The target is an alpha/beta hydrolase from Streptomyces, and the sequence shown may be only one of its domains.

Target sequence: MAFFAADHPERVGRLAILEAVIPGLTPSPPFFGPAAVNLKLWQFGFNRLTDLNEELVRGRERLFVGYQFAKKAATPDAIPAYAVDVYVDAIAADPRALRASFEYYRAWDETIAQNEQRSRTRLTLPVLALGGALWSGANAAQTMRLAADDVTGVVLDDCGHYPAEEQPARFVEILEDFLAANR

Starting binder, a 63-residue minibinder: MRYKARLLGGAIMYVNDDGVVIVRNPLGDFSPIVVMEFDSPEDVLELFAPHIESIEEVDDDDN

Structure prediction before any mutation:
């Protein structure tokens, strides 16, 4: 999606992106890393499976989604239960939503190829890159600078992988200031 | 007028009355929130039409 702006530069005025990695550009950690790193990244391996993952998650969507939010947010309770329910209910109500979520990861090699081709032309529009201090931190902006010339980086203290859900008022304030900025 | 759409790649797209678009993966992991600014919601729907699997109009009062 970030490179949709590169395909249509006359249609997009500003881009804001949260906790992003760019497949093919952002360095990948080693597969056999420390256990703490593996706890953060195991979902990439699981989500790319072609068959078993959907069968294991169907009927247990709350366990699967709730685990991710609890482990990756600043604290296990950082995201309110009603917000978690929205994501769980959406995936549980429609098997196509669950499949599509896994299809995103199954397409990773294709996404890498697209991004490598697109990265030959850098984004020149203003970019806001926002990261949570307890997850991506300053790496959110560093990764966007691999592909863009005008990056404003913001790091939210006491925030994990989900800035919009963890600190919605702060996120909206930052976003509104960015969209209003005259560049 | 506000819209919620599922895109062919599984992403969820929200479009507001000002043409600001938010796109996210339902699982939320490594598929970041992306915000783009367009001139109008009609421009967004025209441009994204080939990529939309389903779409519904949502009322501000229904949120």
């Amino acid at each position: 999606m970030a490179f949709f702006a590169a395909d249509h530069p006359e249609r997009v005025g500003r881009l804001a992106i949260l906790e992003a990695v760019i497949p093919g550009l952002t360095p990948s950690p080693p597969f056999f890393g420390p256990a703490a790193v593996n706890l953060k990244l195991w979902q990439f391996g699981f989500n790319r499976l072609t068959d078993l993952n959907e069968e294991l998650v169907r009927g247990r969507e709350r366990l699967f989604v709730g685990y991710q939010f609890a482990k990756k947010a600043a604290t296990p309770d950082a995201i309110p239960a009603y917000a978690v329910d929205v994501y769980v209910d959406a995936i549980a109500a429609d098997p196509r939503a669950l499949r599509a979520s896994f299809e995103y990861y199954r397409a990773w090699d294709e996404t890498i190829a697209q991004n490598e081709q697109r990265s030959r032309t850098r984004l020149t529009l203003p970019v806001l890159a926002l990261g949570g201090a307890l997850w991506s931190g300053a790496n959110a902006a560093q990764t966007m600078r691999l592909a863009a010339d005008d990056v404003t980086g913001v790091v939210l203290d006491d925030c994990g992988h989900y800035p919009a859900e963890e600190q919605p008022a702060r996120f909206v304030e930052i976003l509104e200031d960015f969209l209003a900025a005259n560049r | 007028m506000r819209y919620k759409a599922r895109l062919l790649g599984g992403a969820i797209m929200y479009v507001n009355d000002d043409g600001v678009v938010i796109v996210r993966n339902p699982l939320g992991d490594f598929s970041p929130i992306v915000v783009m600014e367009f001139d109008s919601p009609e421009d967004v729907l025209e441009l994204f039409a080939p990529h939309i699997e389903s779409i519904e109009e949502v009322d501000d009062d229904d949120n």

Every structure and every outcome described here is a model's prediction, and none has been tested at the bench.

## Variant 1: M36D

Position 36 lies in the binder's fourth strand. In the incumbent, here the starting design, Met36 rests its side chain against Val12 of the target. The mutation replaces this flexible, nonpolar residue with a short, negatively charged one.

Under M36D, the predicted interface with the target becomes much weaker. The incumbent stays. The model no longer places residue 36 with confidence, so no new contacts can be read. A likely reason is that a charged carboxylate is poorly suited to a place beside nonpolar Val12.

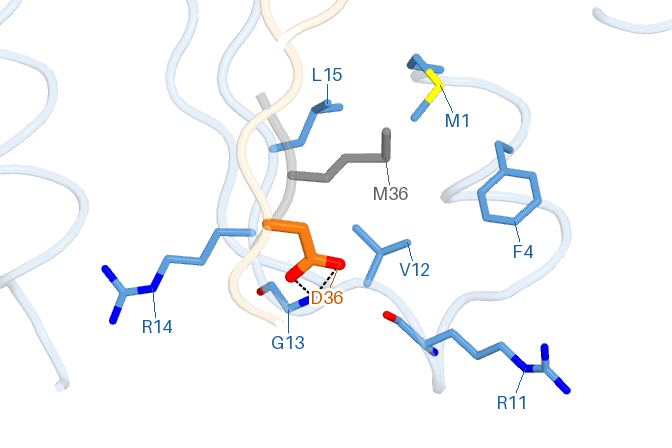
Close-up of M36D, with the old side chain in gray, the new one in orange and target residues including Met1, Phe4, Val12 and Leu15 in blue. Here and below, any dashes link polar atoms that lie close in one sampled model; the text follows the consensus of the predictions, so the two can differ.

## Variant 2: P26A

Pro26 sits in the loop after the third strand, where its ring lies against the target's Ile91. Alanine keeps the position nonpolar but removes most of the side chain.

In the P26A variant, the binder's predicted hold on the target is unchanged, and the incumbent is kept. Ala26 makes only slight contact with Tyr87 and Ile91 of the target. Nearby, the binder's Asp29 loses a backbone hydrogen bond to Tyr105, and Phe30 moves off Val21. The proline's contact with Ile91 probably contributes little by itself.

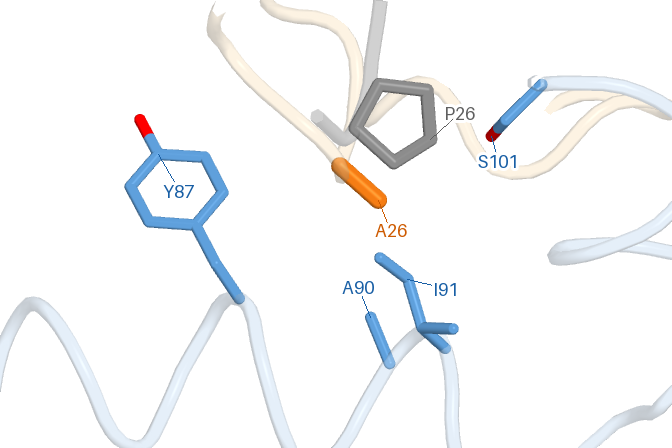
Close-up of P26A, with the target's Tyr87, Ala90, Ile91 and Ser101.

## Variant 3: L47M

Leu47, on the binder's first helix, touches three target residues: Phe4, His8 and Arg11. Methionine is also nonpolar, but longer and more flexible.

Binding-wise, the L47M variant is predicted to be unchanged, so the starting design remains the incumbent. Met47 meets the same three residues. The two side chains are similar enough in size and polarity that either can plausibly fill this place.

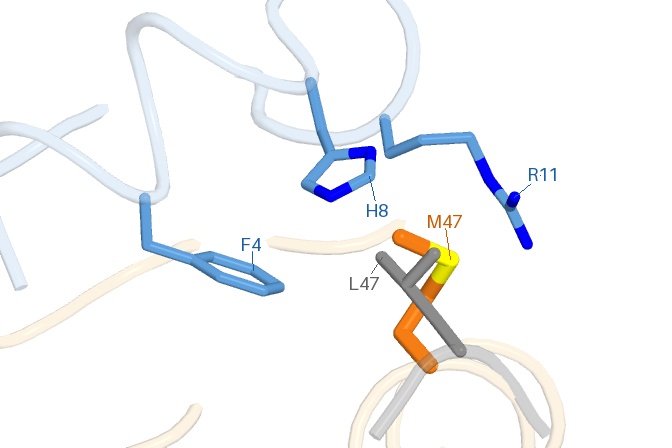
Close-up of L47M, with the target's Phe4, His8 and Arg11.

## Variant 4: N25G + E53Q

Two mutations come together. Asn25, in the loop, grazes the target's Tyr104, and Glu53, far along the chain, grazes Arg96. Glycine removes the first side chain; glutamine removes the charge of the second.

Under N25G + E53Q, the predicted interface with the target becomes neither stronger nor weaker. The incumbent stands. Neither new residue keeps a steady contact, and the binder settles a little differently: Pro26 trades Ile91 for Ala100, Arg24 leaves Tyr87, and Leu27 leaves Phe64. The original contacts were slight, which may be why losing them costs so little, though a pair cannot show what each mutation does alone.

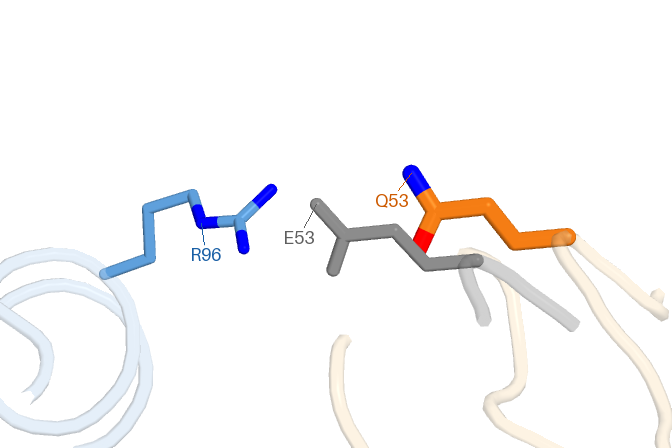
Close-up of E53Q, with the target's Arg96.

## Variant 5: L27D

Leu27 lies in the same loop, against Phe64, Ile91 and Ser101 of the target. Aspartate is of similar length but carries a negative charge.

In the L27D variant, the binder's predicted hold on the target is unchanged, and the incumbent is kept. Asp27 still touches Ile91 and Ser101 but no longer reaches Phe64. Pro26 also loses Ile91, and Asp29 loses its backbone hydrogen bond to Tyr105. The contacts do not explain why a charge is tolerated beside a nonpolar residue such as Ile91.

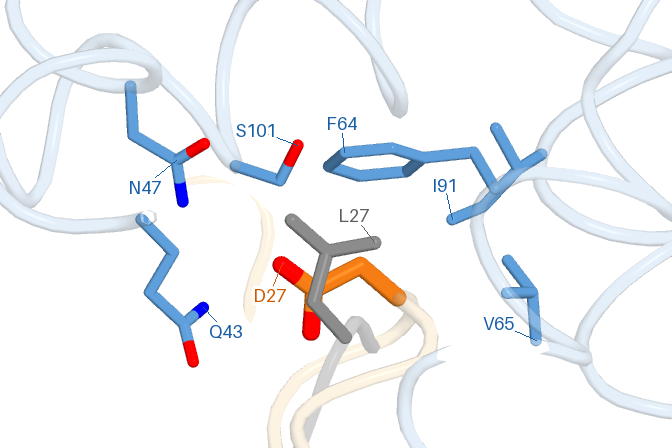
Close-up of L27D, with target residues including Phe64, Ile91 and Ser101.

## Variant 6: F48L

Phe48, next to Leu47 on the helix, lays its aromatic ring against the target's Met1 and Phe4. Leucine is nonpolar too, but smaller and without the ring.

Binding-wise, the F48L variant is predicted to be unchanged, and the incumbent remains in place. Leu48 has no steady contact with the target. In the loop, Arg24 leaves Tyr87, Pro26 leaves Ile91 and Leu27 leaves Phe64. The phenylalanine's contacts, though real in the model, seem to carry little of the predicted binding.

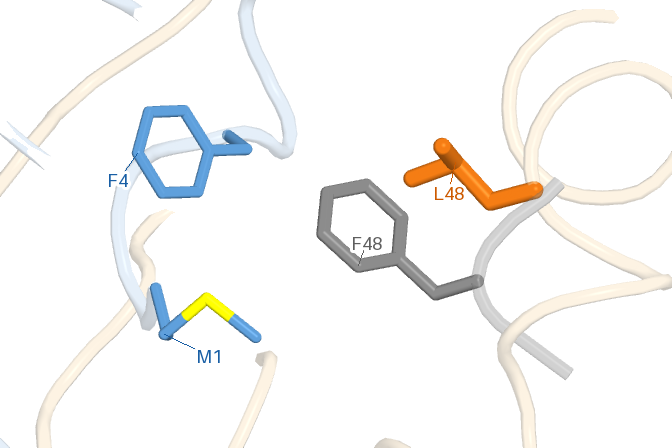
Close-up of F48L, with the target's Met1 and Phe4.

## Variant 7: F38E

Phe38, at the end of the fourth strand, covers the target's Arg11 and Val12. Glutamate exchanges the aromatic ring for a negative charge, which might in principle attract Arg11.

Under F38E, the predicted interface with the target becomes plainly weaker. The incumbent is retained. The new residue has no confidently modelled position, so no salt bridge with Arg11 can be claimed. The loss of a large nonpolar surface probably outweighs any attraction between the charges.

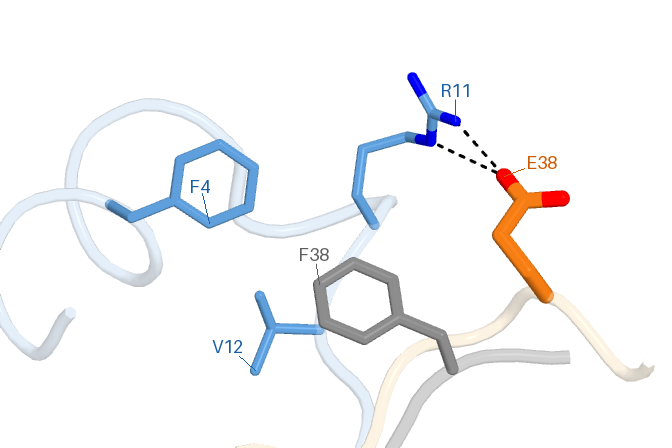
Close-up of F38E, with the target's Phe4, Arg11 and Val12.

## Variant 8: V23T

Val23, in the third strand, touches the target's Met1. Threonine has nearly the same shape, with a hydroxyl in place of one methyl group.

In the V23T variant, the binder's predicted hold on the target is unchanged, and the starting design is still the incumbent. Thr23 keeps the contact with Met1. Met36 gains one with Phe4, while Asp29 loses its backbone hydrogen bond to Tyr105. The close match in size is a plausible reason for the small effect.

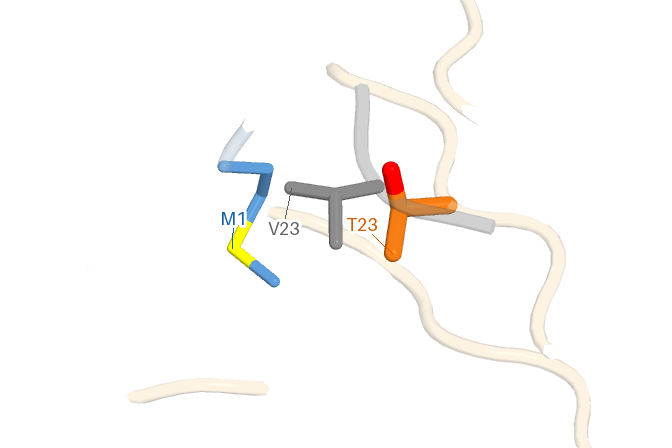
Close-up of V23T, with the target's Met1.

## Variant 9: L27F + F30D

Two loop residues change together. Leu27 touches Phe64, Ile91 and Ser101 of the target; Phe30 touches Val21, Phe44 and Tyr105. The first becomes a larger aromatic residue, and the second changes from aromatic to negatively charged.

Binding-wise, the L27F + F30D variant is predicted to be improved, and it becomes the new incumbent. Phe27 now lies against Ala90, Ile91, Ala97 and Ser101. Asp30 forms a salt bridge with Lys72 and hydrogen bonds with Tyr105 and His161, and still touches Phe44 and Tyr105. Pro26 loses Ile91. Aspartate's charge suits a site beside a lysine, but the pair does not reveal which mutation brings the gain.

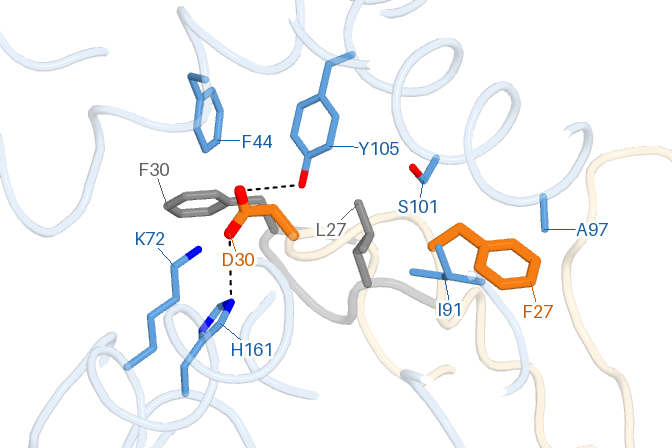
Close-up of L27F + F30D, with target residues including Lys72, Ile91, Ser101, Tyr105 and His161.

## Variant 10: M36L + F48H

Met36 still touches Val12, and Phe48 still touches Met1 and Phe4. Leucine is a branched nonpolar replacement for the first; histidine is a smaller, more polar ring in place of the second.

Under M36L + F48H, the predicted interface with the target becomes plainly weaker. The incumbent, with Phe27 and Asp30, stays. Neither new side chain has a confident position. Leucine's different shape or histidine's greater polarity could be at fault, and this pair cannot separate them.

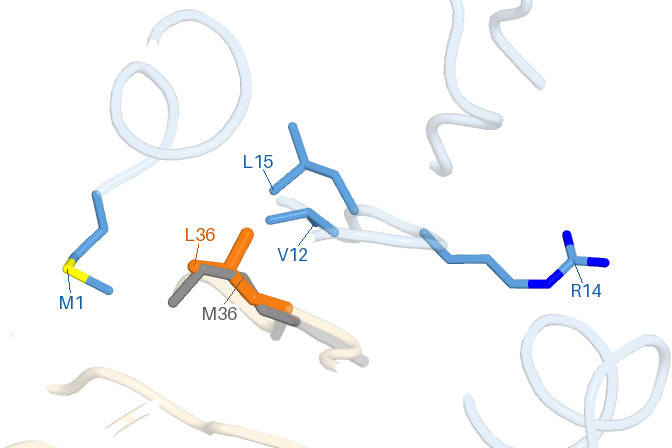
Close-up of M36L, with the target's Met1, Val12, Arg14 and Leu15.

## Variant 11: R24M

In the incumbent, Arg24 of the third strand forms a hydrogen bond with the target's Tyr87 and a salt bridge with Glu165. Methionine is also long, but has no charge.

In the R24M variant, the binder's predicted hold on the target is unchanged, and the incumbent is kept. Met24 has no steady contact, and nearby Val34 shifts from Met1 to Ala2. The salt bridge probably adds little here, perhaps because charged groups must give up water to form one.

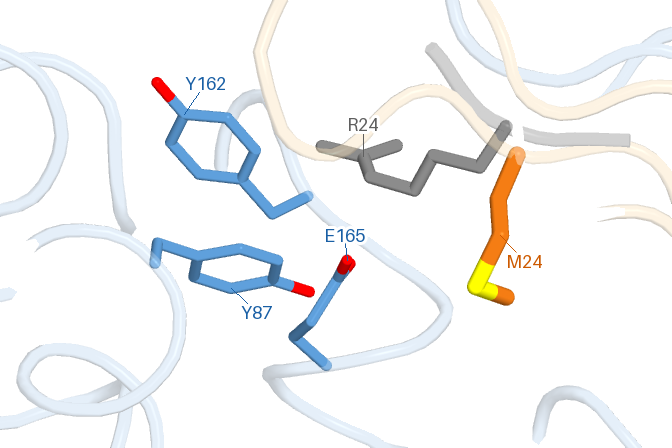
Close-up of R24M, with the target's Tyr87, Tyr162 and Glu165.

## Variant 12: F38W

Phe38 again covers Arg11 and Val12. Tryptophan keeps the aromatic character but is bulkier.

Binding-wise, the F38W variant is predicted to be plainly impaired, so the incumbent holds. Trp38 keeps both contacts and adds His8, and Asp39 now pairs with Arg11 through the backbone. Yet Asp30 loses its salt bridge with Lys72 and its side-chain hydrogen bonds to Tyr105 and His161. The extra bulk may disturb how the binder sits, at the expense of the loop.

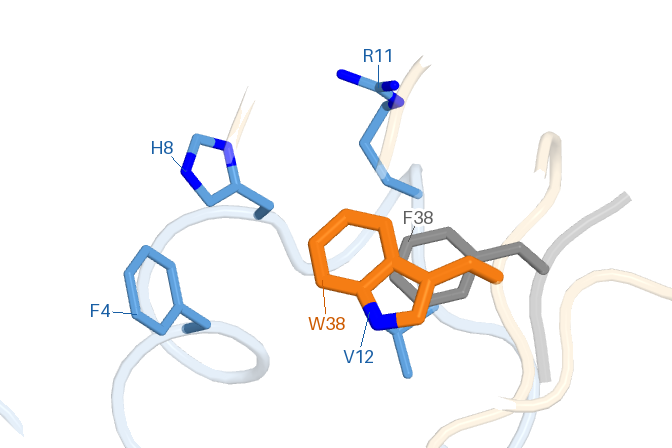
Close-up of F38W, with the target's Phe4, His8, Arg11 and Val12.

## Variant 13: D39L

Asp39 follows Phe38, just past the end of the strand, and has no steady contact with the target. Leucine replaces its charge with a larger nonpolar side chain.

Under D39L, the predicted interface with the target becomes plainly stronger, and this variant is the new incumbent. Leu39 pairs with Arg11 backbone to backbone and touches Arg11 and Gly13. Met36 gains Phe4, and Asp43 gains Arg11. In exchange, Asp30 leaves Phe44, Ser31 leaves Tyr104 and Glu37 leaves Arg14. Leucine likely helps by adding nonpolar surface where aspartate made no steady contact.

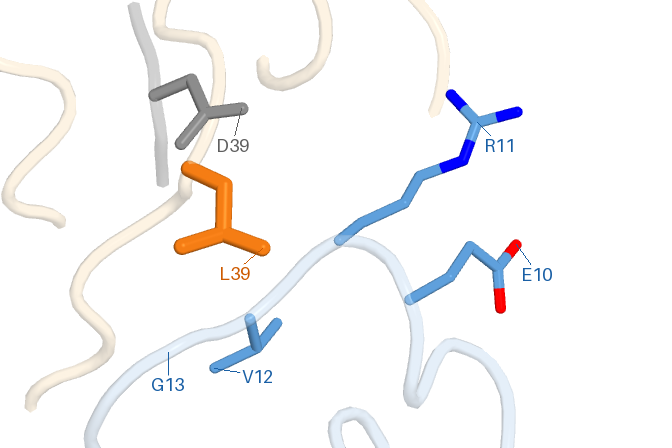
Close-up of D39L, with the target's Glu10, Arg11, Val12 and Gly13.

## Variant 14: G28N

Gly28, in the loop between residues 27 and 30, only brushes the target's Ser101. Asparagine gives this position a polar side chain.

In the G28N variant, the binder's predicted hold on the target is plainly stronger, and it takes over as the incumbent. Asn28 lies against Tyr104 and forms a hydrogen bond with Tyr105. Ser31 regains Tyr104, while Met36 gives up Phe4. A side chain that can hydrogen-bond seems well suited to a spot near tyrosine hydroxyls.

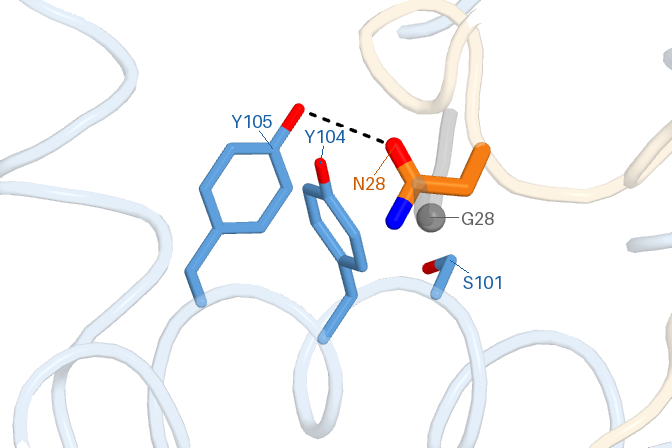
Close-up of G28N, with the target's Ser101, Tyr104 and Tyr105.

## Variant 15: D30V + E56R

Asp30 holds Lys72 by a salt bridge, and Tyr105 and His161 by hydrogen bonds. Glu56 has no steady contact. Valine makes the first position nonpolar; arginine reverses the charge at the second.

Binding-wise, the D30V + E56R variant is predicted to be plainly impaired, and the incumbent remains. Val30 rests against Phe69, Tyr87 and Tyr162 instead, and Arg56 has no steady contact. Asn28 loses its hydrogen bond to Tyr105, and Asp29 exchanges Tyr162 for His161. Valine cannot replace aspartate's charge beside Lys72, a likely cause, though E56R is not tested separately.

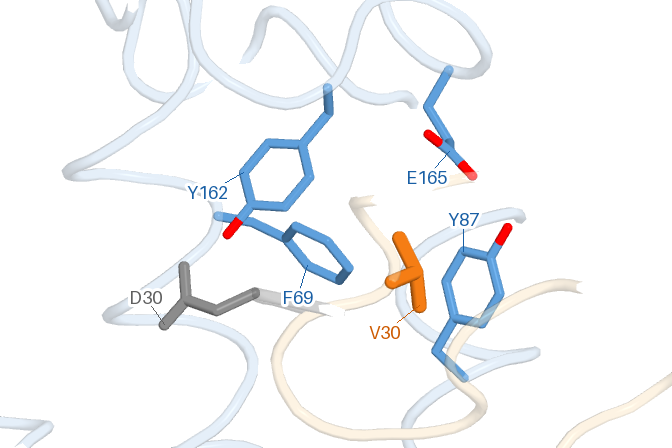
Close-up of D30V, the old binder laid onto the new pose, with the target's Phe69, Tyr87, Tyr162 and Glu165.

## Variant 16: F27L

Phe27 now touches Ala90 and Ala97 of the target. The mutation returns this position to the leucine of the starting design, while Asn28, Asp30 and Leu39 stay.

Under F27L, the predicted interface with the target becomes plainly stronger, and the variant becomes the incumbent. Leu27 reaches Ala90, Ile91, Ala97 and Ser101. Pro26 gains Ala90, the side chain of Asn28 gains a hydrogen bond to the backbone of Ser101, and Asp29 gains Tyr87; Ser31 loses Tyr104. The smaller leucine may fit better among these residues and let the loop sit closer.

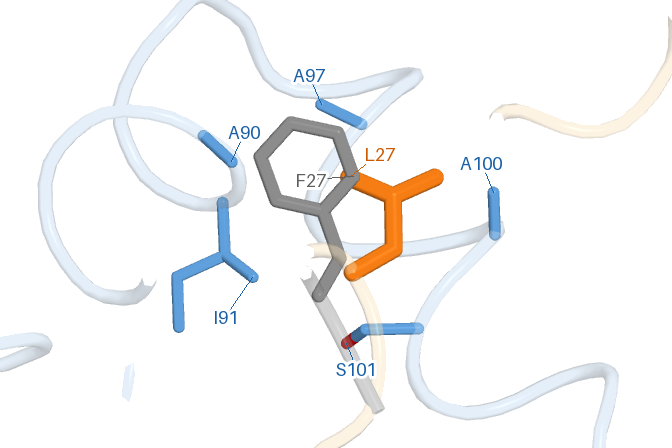
Close-up of F27L, with the target's Ala90, Ile91, Ala97, Ala100 and Ser101.

## Variant 17: R24M + M36F

Arg24 bonds to Tyr87 and Glu165, as before, and Met36 touches Val12. Methionine removes the arginine's charge; phenylalanine puts a rigid ring at position 36.

In the R24M + M36F variant, the binder's predicted hold on the target is much weaker, and the incumbent is kept. Phe36 touches more than Met36 did: Met1, Phe4, Val12 and Leu15. Met24 only grazes Tyr87 and Glu165, and Asn28 loses both its hydrogen bonds. Since R24M alone made no difference in an earlier incumbent, suspicion falls on the bulky, rigid ring, without proof.

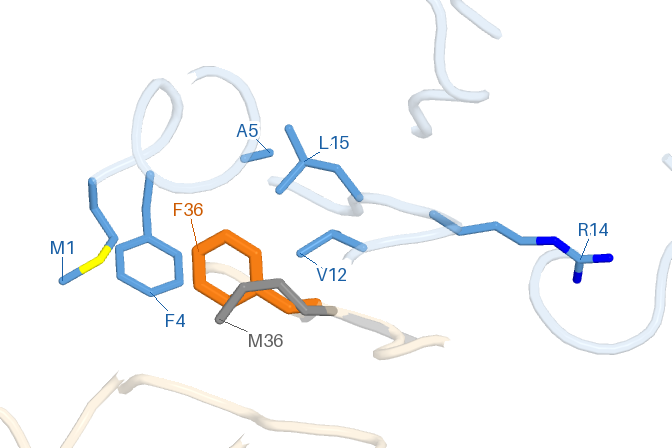
Close-up of M36F, with target residues including Met1, Phe4, Val12 and Leu15.

## Variant 18: L27I + D29G

Leu27 touches Ala90, Ile91, Ala97 and Ser101. Asp29 forms a salt bridge with Lys72 and a hydrogen bond with Tyr162, and also touches Phe69 and Tyr87. Isoleucine moves the branch of the first side chain; glycine removes the second entirely.

Binding-wise, the L27I + D29G variant is predicted to be severely impaired, and the incumbent stays. Ile27 keeps only Ser101, and Gly29 merely grazes His161 and Tyr162. Asn28 loses the Ser101 backbone and Tyr104, and Asp30 loses its hydrogen bond to Tyr105. Losing a charge beside Lys72 is a likely contributor, but the two mutations are not separated.

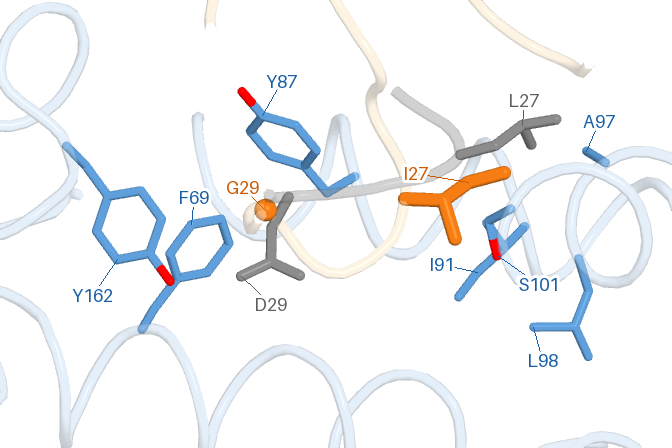
Close-up of L27I + D29G, with target residues including Phe69, Tyr87, Ile91, Ser101 and Tyr162.

## What this target wants from a binder

The best design overall is the F27L variant. It differs from the start by G28N, F30D and D39L, and is predicted to bind far better.

Final binder: MRYKARLLGGAIMYVNDDGVVIVRNPLNDDSPIVVMEFLSPEDVLELFAPHIESIEEVDDDDN

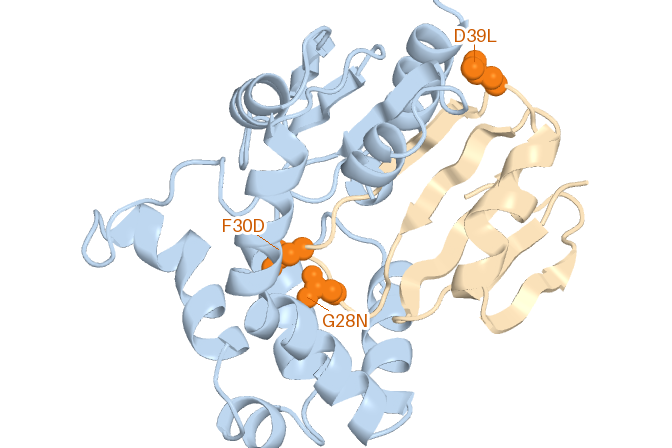
The whole final complex, with the target in pale blue, the binder in pale orange and the side chains that differ from the start as orange spheres.

The predictions favor a polar, acidic loop at binder positions 28 to 30, facing the target's Lys72, Tyr105, His161 and Tyr162. Asparagine suits position 28. Aspartate looks right at 30, where both winning and losing changes came in pairs, and probably at 29, where glycine was tried only alongside another mutation. Leucine is the best choice at 27 once this loop is in place, with phenylalanine predicted to be weaker; aspartate there was neutral in the starting design.

Along the strand, keep phenylalanine at 38, since both glutamate and the larger tryptophan are predicted to weaken binding. Keep methionine at 36: aspartate is clearly unfavorable, and leucine and phenylalanine are suspect, though each was tested with a partner. Leucine at 39 adds useful nonpolar contact near Arg11 and Gly13. The strand's backbone pairing with target residues 13 to 18 runs through the final model, but no mutation tested it directly.

Other positions look forgiving. P26A, L47M, F48L and V23T in the starting design, and R24M in a later one, left predicted binding unchanged. What to avoid is a charge beside Val12, extra bulk at 38, and the loss of the acidic groups near Lys72. A larger number of contacts is no guarantee either: tryptophan at 38 and phenylalanine at 36 both touched more of the target in variants predicted to bind less well.